# Nanobody mutants against a nucleotidyltransferase domain protein

The target is a nucleotidyltransferase domain-containing protein from Candidatus Nanohalobium constans.

Target sequence: MSELPHRKAFEQFAEQAQKELGDSLDKLFLYGSVACDQQTEQSDVDILAVVEVTDQKEKLRDIAFEIGIQYGISFSPIVKTEKEYEEMKNTVYGREVRSTGELYV

Starting nanobody, numbered sequentially: EVQLVESGGGLVQPGGSLRLSCAASGRDVSIRVAGWFRQAPGQEREFVALIRGSSGRTDYSDSAKGRFTISRDNAKNTVYLQMNSLKPEDTGVYFCAAYLDYDTGKLYWGQGTQVTVSS

Structure prediction before any mutation:
Amino acid sequence: MSELPHRKAFEQFAEQAQKELGDSLDKLFLYGSVACDQQTEQSDVDILAVVEVTDQKEKLRDIAFEIGIQYGISFSPIVKTEKEYEEMKNTVYGREVRSTGELYV
Amino acid sequence: EVQLVESGGGLVQPGGSLRLSCAASGRDVSIRVAGWFRQAPGQEREFVALIRGSSGRTDYSDSAKGRFTISRDNAKNTVYLQMNSLKPEDTGVYFCAAYLDYDTGKLYWGQGTQVTVSS
């Protein structure tokens, strides 16, 4: 039974984000050490989220930070609009997220 | 470079009140989401309360509900924890934690302030 809260924290984040943003949340990736089940106590929860409009970026970041505080761990949310995602998805970072991450929406 | 500074801890009798403060250093930062945790000797650190940035939405642990109030003063870049009806089991070191910068996503912690509730 896992003692580390990172994946559970991500799942709660994903639920809250879908509840508050609904259709405005286009894509949600979990990546990095948590997605590979290699997290340590010091690991961040690494997230790439794609939202429809810029207004939603701060809302999504606030949700991530709220959950991070509740679990006492760090979230590292990167939030892009759909246009920004199309521009970055084939960069080194974007390829890493798509190849090693888990897509939830 | 950026730090959180807690103050307001001390010794108080059961049933008393105490107000903790957590100020973020630097004028270029603003508190986004902040919370309070506490740790009693020999125990794991536990969540007490949080306040979300612009919305002001709050959440509390079961042990804090009805007795503690988290609030913020945006002009002073400061978060408060008003603790009423204090009990001996509230004794511990109280830590402030906050996100100050969306770009890094780093969670900052204060040094802690001691709260002791005893006769």
């Amino acid at each position: 039974m896992s003692e580390l809260p990172h994946r559970k924290a991500f799942e709660q984040f994903a639920e809250q984000a879908q509840k508050e943003l609904g259709d405005s949340l286009d894509k949600l990736f979990l990546y990095g050490s948590v997605a590979c089940d290699q997290q340590t106590e010091q690991s961040d929860v690494d997230i790439l989220a794609v939202v429809e409009v810029t207004d939603q970026k701060e809302k999504l970041r606030d949700i991530a930070f709220e959950i991070g505080i509740q679990y006492g761990i760090s979230f590292s949310p990167i939030v892009k609009t759909e246009k920004e995602y199309e521009e970055m998805k084939n960069t080194v970072y974007g390829r890493e997220v798509r190849s090693t991450g888990e897509l939830y929406v | 470079e950026v730090q959180l500074v807690e103050s307001g801890g001390g010794l108080v009798q059961p049933g008393g009140s105490l107000r903790l403060s957590c100020a973020a250093s630097g004028r270029d930062v603003s508190i986004r989401v902040a919370g309070w945790f506490r740790q009693a000797p020999g125990q794991e650190r536990e969540f007490v309360a949080l306040i979300r940035g612009s919305s002001g939405r709050t959440d509390y642990s079961d042990s804090a509900k009805g007795r503690f109030t988290i609030s913020r003063d945006n002009a002073k870049n400061t978060v408060y924890l008003q603790m009423n009806s204090l009990k001996p089991e509230d004794t511990g070191v109280y830590f402030c934690a906050a996100y100050l910068d969306y770009d890094t996503g780093k969670l900052y912690w204060g040094q802690g302030t001691q709260v002791t509730v005893s006769s």

All structures and binding outcomes here are computer predictions, not measurements.

## 1. p.Tyr99Arg

True or false: the p.Tyr99Arg mutant and the starting nanobody bind about equally?

Prediction: False; the mutant binds worse. In CDR3, Tyr99 rests against target Phe65 and Ile69 and hydrogen-bonds to the backbone of Ile73 and Phe75. Arginine yields no reliable pose, plausibly because charge suits this greasy patch poorly.

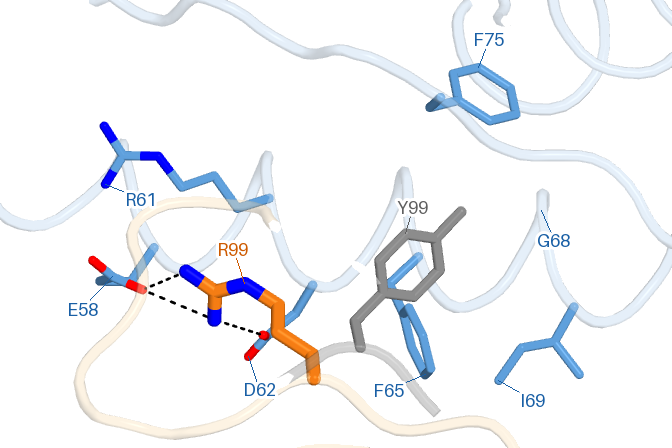
p.Tyr99Arg near target Phe65, Ile69 and Phe75, with the old side chain gray, the new orange and target residues blue. Throughout, dashed lines are the polar contacts of just the one model drawn; the discussion ignores those that don't recur across predictions.

## 2. p.Gly35His

Imagine changing only p.Gly35His. How does affinity compare with the current lead's?

Prediction: It is lower. Gly35 in CDR1 grazes target Ile69. The mutant cannot be placed confidently, suggesting too little room for histidine's ring.

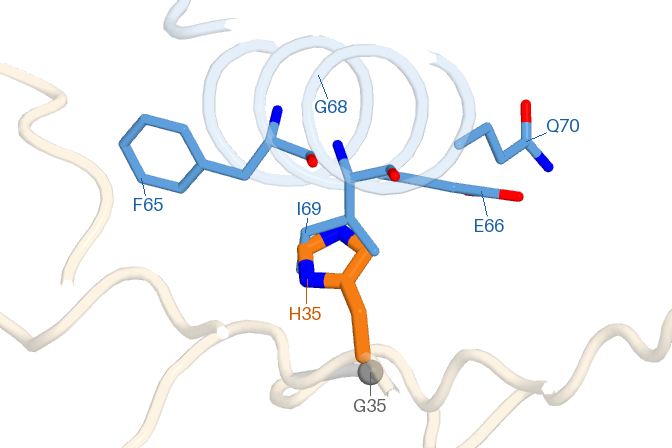
p.Gly35His overlaid on the earlier pose, near target Phe65 and Ile69.

## 3. p.Leu50Lys

If we make p.Leu50Lys, do we lose affinity?

Prediction: No, affinity is kept. Leu50 in CDR2 lies against target Glu66, Ile69 and Gln70. Lysine still packs on the first two and hydrogen-bonds to Gln70 and the Glu66 backbone, while binder Asp59 loses its Gln70 bond. Leucine stays.

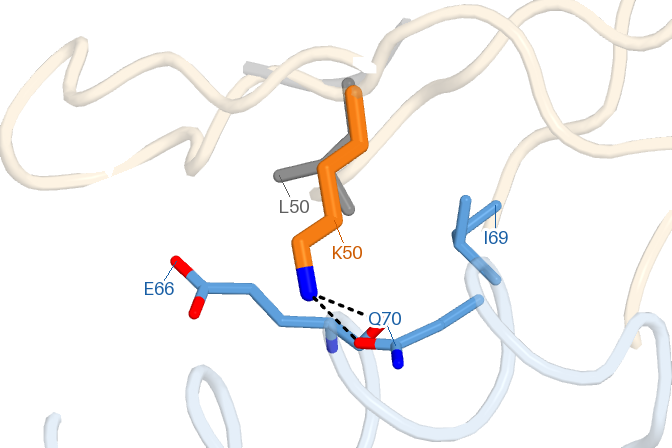
p.Leu50Lys beside target Glu66, Ile69 and Gln70.

## 4. p.Tyr99Phe

Before we order p.Tyr99Phe, does it hurt binding?

Prediction: No, it helps greatly, and this mutant becomes the current lead. Removing the hydroxyl sacrifices the hydrogen bonds to the target backbone, but the ring now meets target Gly68 and Ser74 alongside Phe65 and Ile69. The site apparently prefers a wholly nonpolar group.

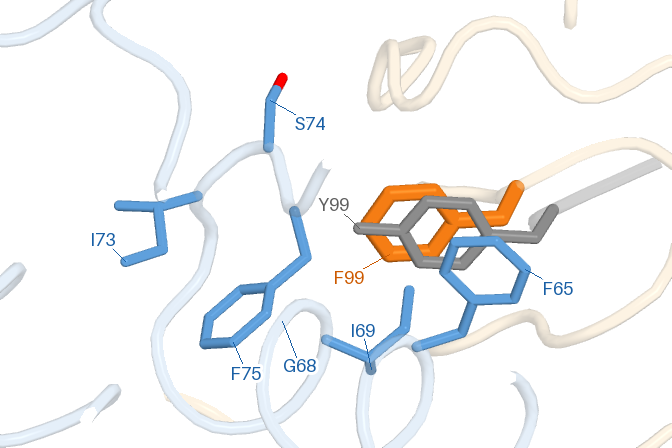
p.Tyr99Phe among target Phe65, Gly68, Ile69 and Ser74.

## 5. p.Leu107Met

True or false: the p.Leu107Met mutant and the current lead bind about equally?

Prediction: False; the mutant binds worse. Leu107 in CDR3 covers target Gly72 and Ile73, its backbone bonding to Ser74. Methionine keeps these contacts and reaches Gly68 and Ile69, but binder Phe47 loses target Gln70. Leucine's branched shape may fit better.

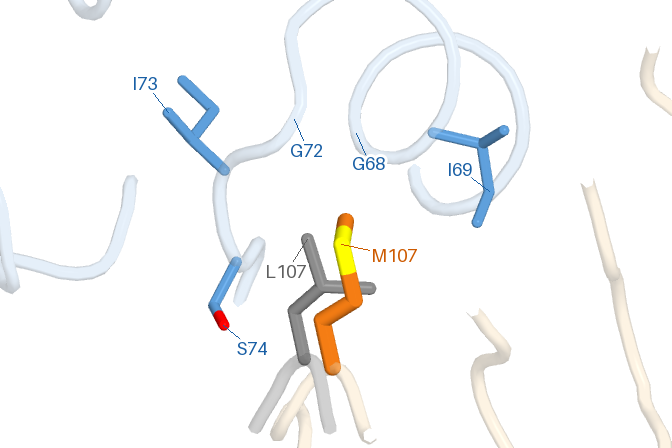
p.Leu107Met near target Ile69, Gly72 and Ile73.

## 6. p.Arg32Asn

Imagine the current lead with only p.Arg32Asn. How does affinity compare?

Prediction: It is lower. Arg32 in CDR1 forms salt bridges with target Glu58 and Asp62, bonds to the Glu58 backbone and leans on Phe65. Asparagine retains only Phe65, and is probably too short to engage the acids.

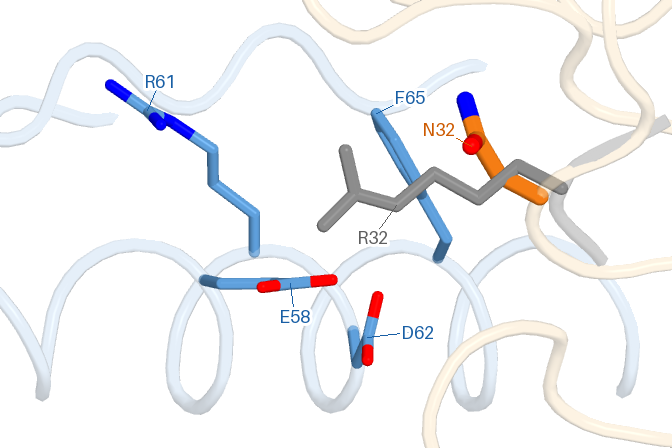
p.Arg32Asn near target Glu58, Asp62 and Phe65.

## 7. p.Leu107Gln

If we make p.Leu107Gln, do we lose affinity?

Prediction: Yes, it falls sharply, and no dependable pose emerges. A polar amide is probably a poor substitute for leucine over target Gly72 and Ile73.

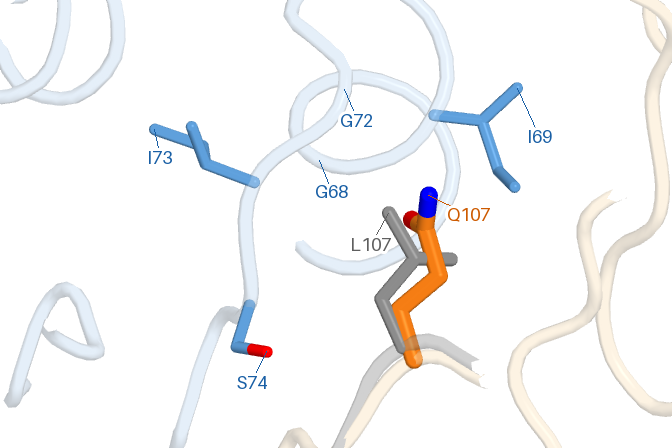
p.Leu107Gln overlaid on the earlier pose, near target Gly72 and Ile73.

## 8. p.Tyr102Ser

Before we order p.Tyr102Ser, does it hurt binding?

Prediction: No, it helps, and the mutation joins the current lead. Tyr102 in CDR3 has no lasting target contact, and serine only brushes target Phe65. The contacts do not explain the gain.

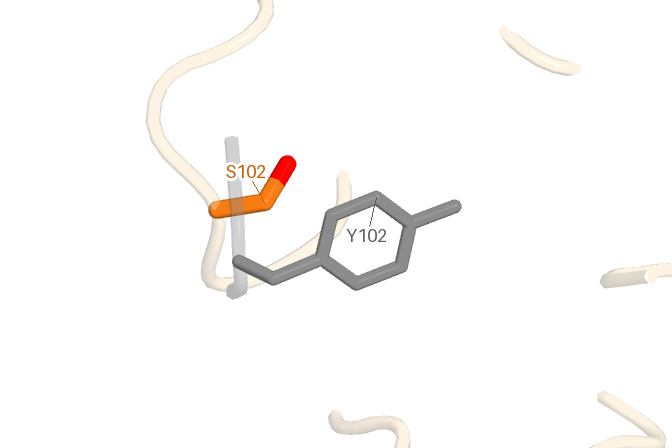
p.Tyr102Ser, with no target residue close enough to draw.

## 9. p.Arg32Tyr

True or false: the p.Arg32Tyr mutant and the current lead bind about equally?

Prediction: False; the mutant binds worse. Tyrosine keeps target Phe65 and hydrogen-bonds to Asp62, but gives up both salt bridges and the Glu58 backbone bond. These seem to matter in this background, despite arginine's closeness to the target's like-charged Arg61.

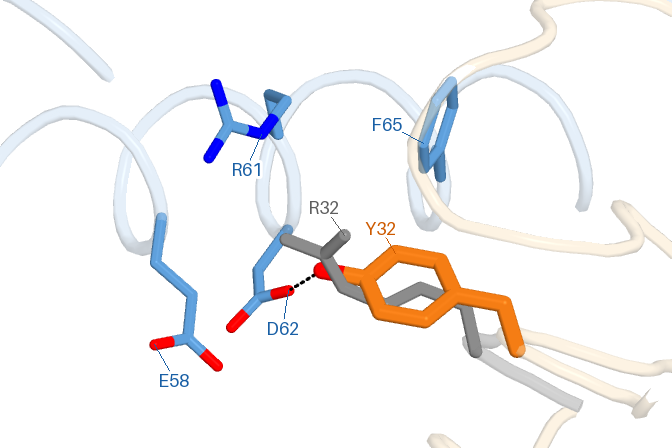
p.Arg32Tyr near target Glu58, Arg61, Asp62 and Phe65.

## 10. p.Arg52Ser

Imagine the current lead with only p.Arg52Ser. How does affinity compare?

Prediction: It is higher, so the mutation is carried forward. Arg52 in CDR2 touches target Asp62 and forms a salt bridge with Glu66. Serine instead nestles against Glu66 and hydrogen-bonds to it. With binder Arg57 already pairing with that acid, a second long cation may be unnecessary.

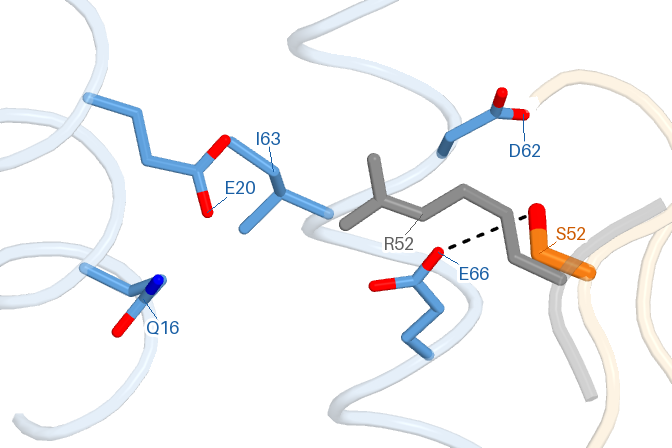
p.Arg52Ser near target Glu20, Asp62 and Glu66.

## 11. p.Gly53Met

If we make p.Gly53Met, do we lose affinity?

Prediction: No, affinity is kept. Neither residue at this CDR2 position steadily touches the target. Binder Ser52 loses its hold on target Glu66 without evident cost. Glycine stays.

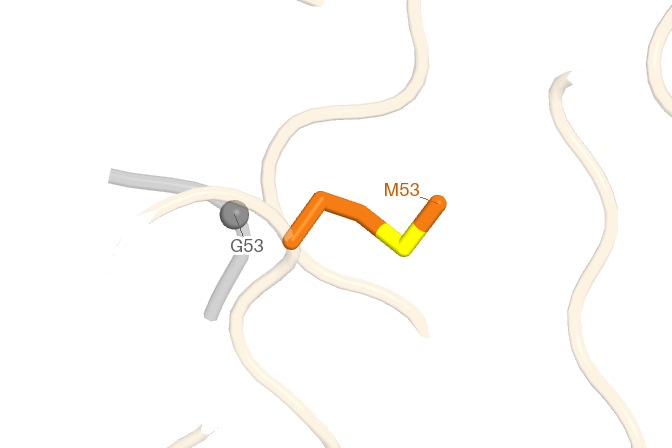
p.Gly53Met, with no target residue close enough to draw.

## 12. p.Arg32Tyr

Before we order p.Arg32Tyr, now alongside Ser52, does it hurt binding?

Prediction: No, it is essentially neutral here. Tyrosine again trades the salt bridges for a hydrogen bond to target Asp62, but now packs against Arg61 as well as Phe65, while the binder's Ser55 backbone bonds to Asp62. These additions may compensate. Arginine stays.

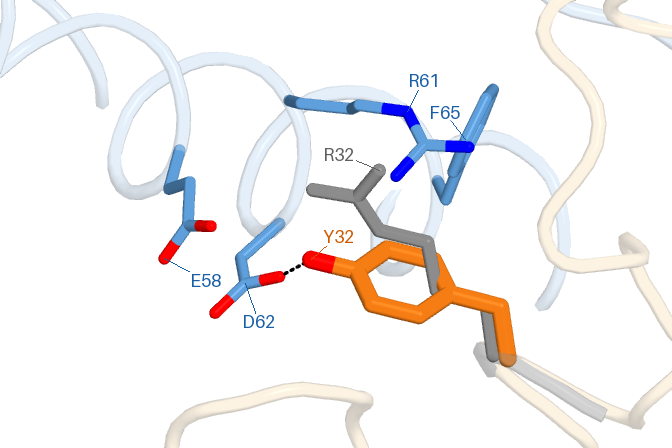
p.Arg32Tyr beside target Arg61, Asp62 and Phe65.

## 13. p.Asp101Ser

True or false: the p.Asp101Ser mutant and the current lead bind about equally?

Prediction: True. Neither side chain at this CDR3 position holds a target contact, which may be why removing the charge matters little. Aspartate stays.

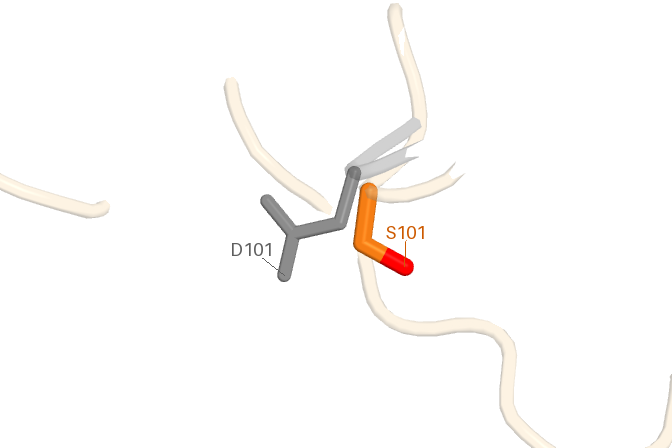
p.Asp101Ser, with no target residue close enough to draw.

## 14. p.Phe99Ser

Imagine the current lead with only p.Phe99Ser. How does affinity compare?

Prediction: It is far lower. Serine keeps target Phe65 but loses Gly68, Ile69 and Ser74, and the backbone bond between binder Gly105 and target Phe75 disappears. A small polar group probably leaves the hydrophobic patch poorly covered.

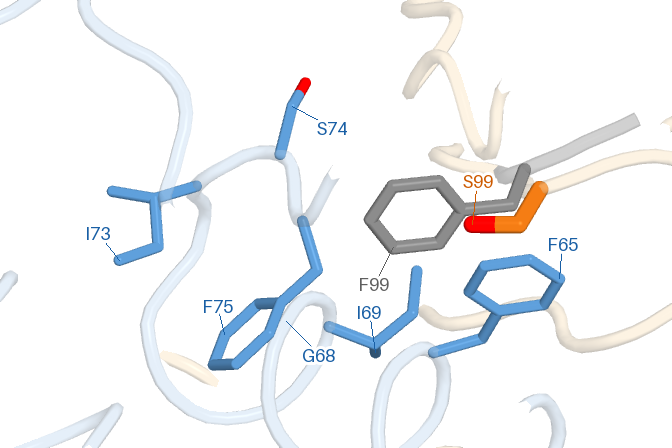
p.Phe99Ser near target Phe65, Gly68, Ile69 and Ser74.

## 15. p.Phe99Val

If we make p.Phe99Val, do we lose affinity?

Prediction: No, affinity is kept, though phenylalanine stays. Valine loses the same contacts as serine, and in both mutants binder Val33 and Leu107 pick up target Ile69. Contacts alone cannot separate the two; valine's nonpolar character is the likely difference.

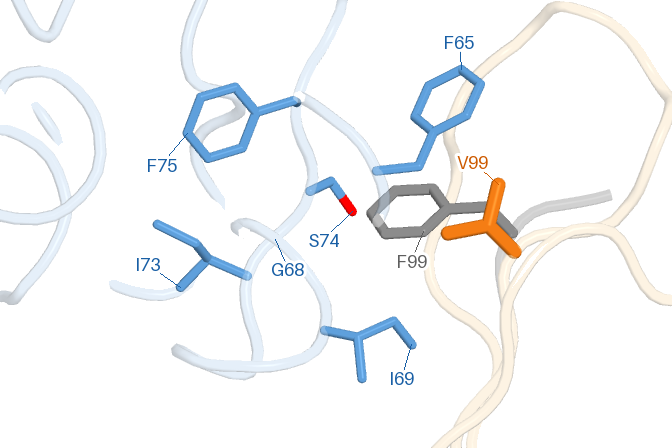
p.Phe99Val near target Phe65, Gly68, Ile69 and Ser74.

## 16. p.Phe99Tyr

Before we order p.Phe99Tyr, does it hurt binding?

Prediction: Yes, binding suffers greatly. Tyrosine packs against target Phe65, Gly68 and Ile69 and again bonds to the Ile73 and Phe75 backbone, while binder Gly105 loses its bond to Phe75. The hydroxyl may compete with that backbone pairing.

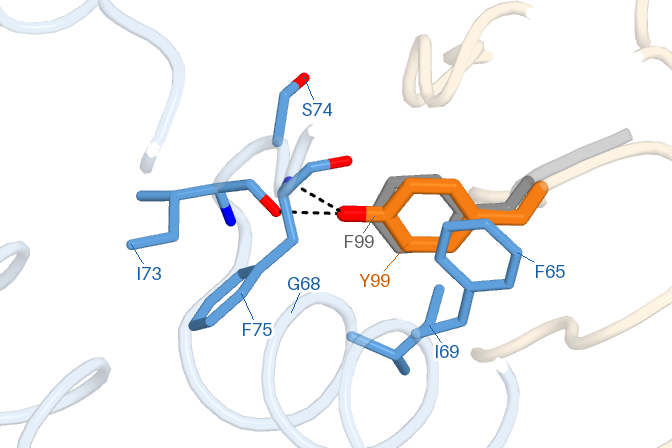
p.Phe99Tyr near target Phe65, Ile69, Ile73 and Phe75.

## 17. p.Leu107Asn

True or false: the p.Leu107Asn mutant and the current lead bind about equally?

Prediction: False; the mutant binds far worse and has no trustworthy pose. Asparagine is close to leucine in size, so polarity against target Gly72 and Ile73 is the likely problem, as with glutamine.

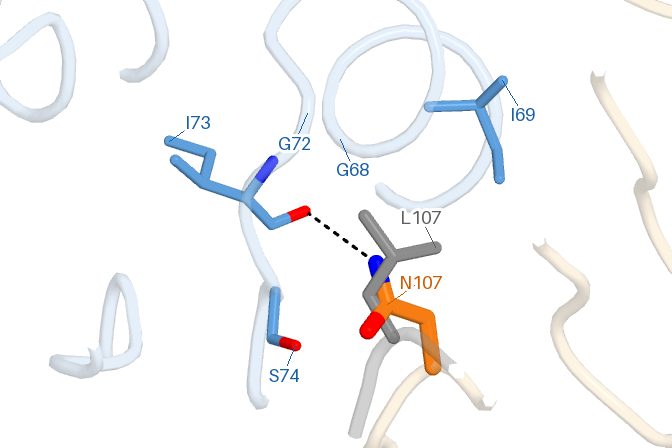
p.Leu107Asn overlaid on the earlier pose, near target Gly72 and Ile73.

## 18. p.Ser55His

Imagine the current lead with only p.Ser55His. How does affinity compare?

Prediction: It is roughly unchanged. Ser55 in CDR2 only skims target Asp62 and Glu66, and histidine makes no persistent contact, so little seems at stake. Serine stays.

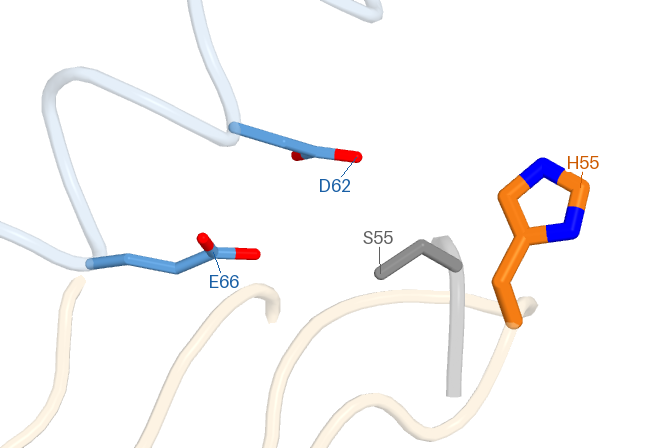
p.Ser55His near target Asp62 and Glu66.

## 19. p.Thr104Asn

If we make p.Thr104Asn, do we lose affinity?

Prediction: No, affinity is kept. Thr104 in CDR3 lightly touches target Asp44 and Ser76. Asn104 bonds to Ser76 through its backbone, without evident benefit. Threonine stays.

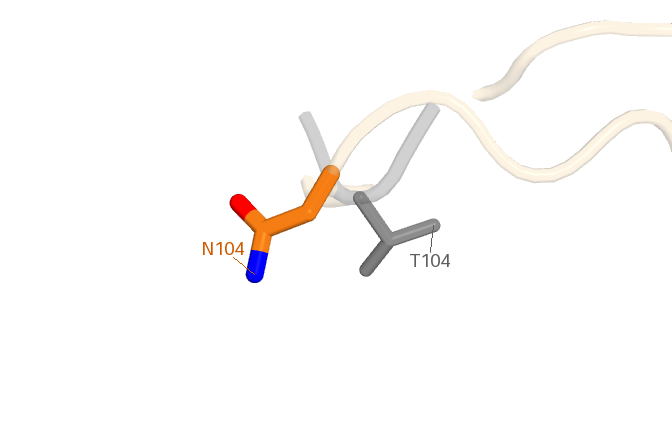
p.Thr104Asn, with no target residue close enough to draw.

## The final design

The best design carries p.Arg52Ser, p.Phe99 in place of tyrosine and p.Tyr102Ser. Its interface is confidently modelled, and it is predicted to bind far better than the starting nanobody.

Final sequence: EVQLVESGGGLVQPGGSLRLSCAASGRDVSIRVAGWFRQAPGQEREFVALISGSSGRTDYSDSAKGRFTISRDNAKNTVYLQMNSLKPEDTGVYFCAAFLDSDTGKLYWGQGTQVTVSS

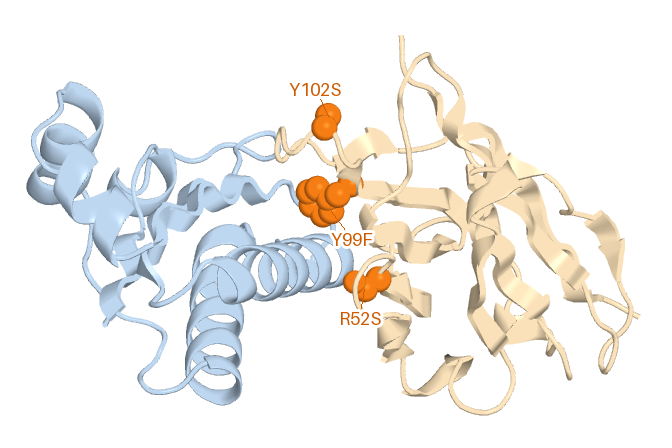
The final complex, with the target pale blue, the binder pale orange and the side chains that differ from the start as orange spheres.

## What this target wants

The predictions favor nonpolar cover for the target's helical Phe65, Gly68 and Ile69 and the adjoining loop at Gly72 and Ile73. Binder position 99 does best with phenylalanine or valine, and 107 with leucine. Val33, Leu50 and framework Phe37, Phe47 and Trp109 complete the packing, while the Gly105 and Leu107 backbones bond to target Phe75 and Ser74.

Around this core, the predictions favor polar partners: binder Arg32 for target Glu58 and Asp62, Arg57 for Glu20 and Glu66, a small serine at 52 for Glu66, and Asp59 for Gln70. Serine also beats tyrosine at binder position 102, while 53, 55, 101 and 104 tolerate the mutations tried.

The modelled choices to avoid in the binder are hydroxyls or arginine at 99, amides or methionine at 107, histidine at 35 and asparagine at 32. Tyrosine at 32 is tolerated only in the Ser52 background.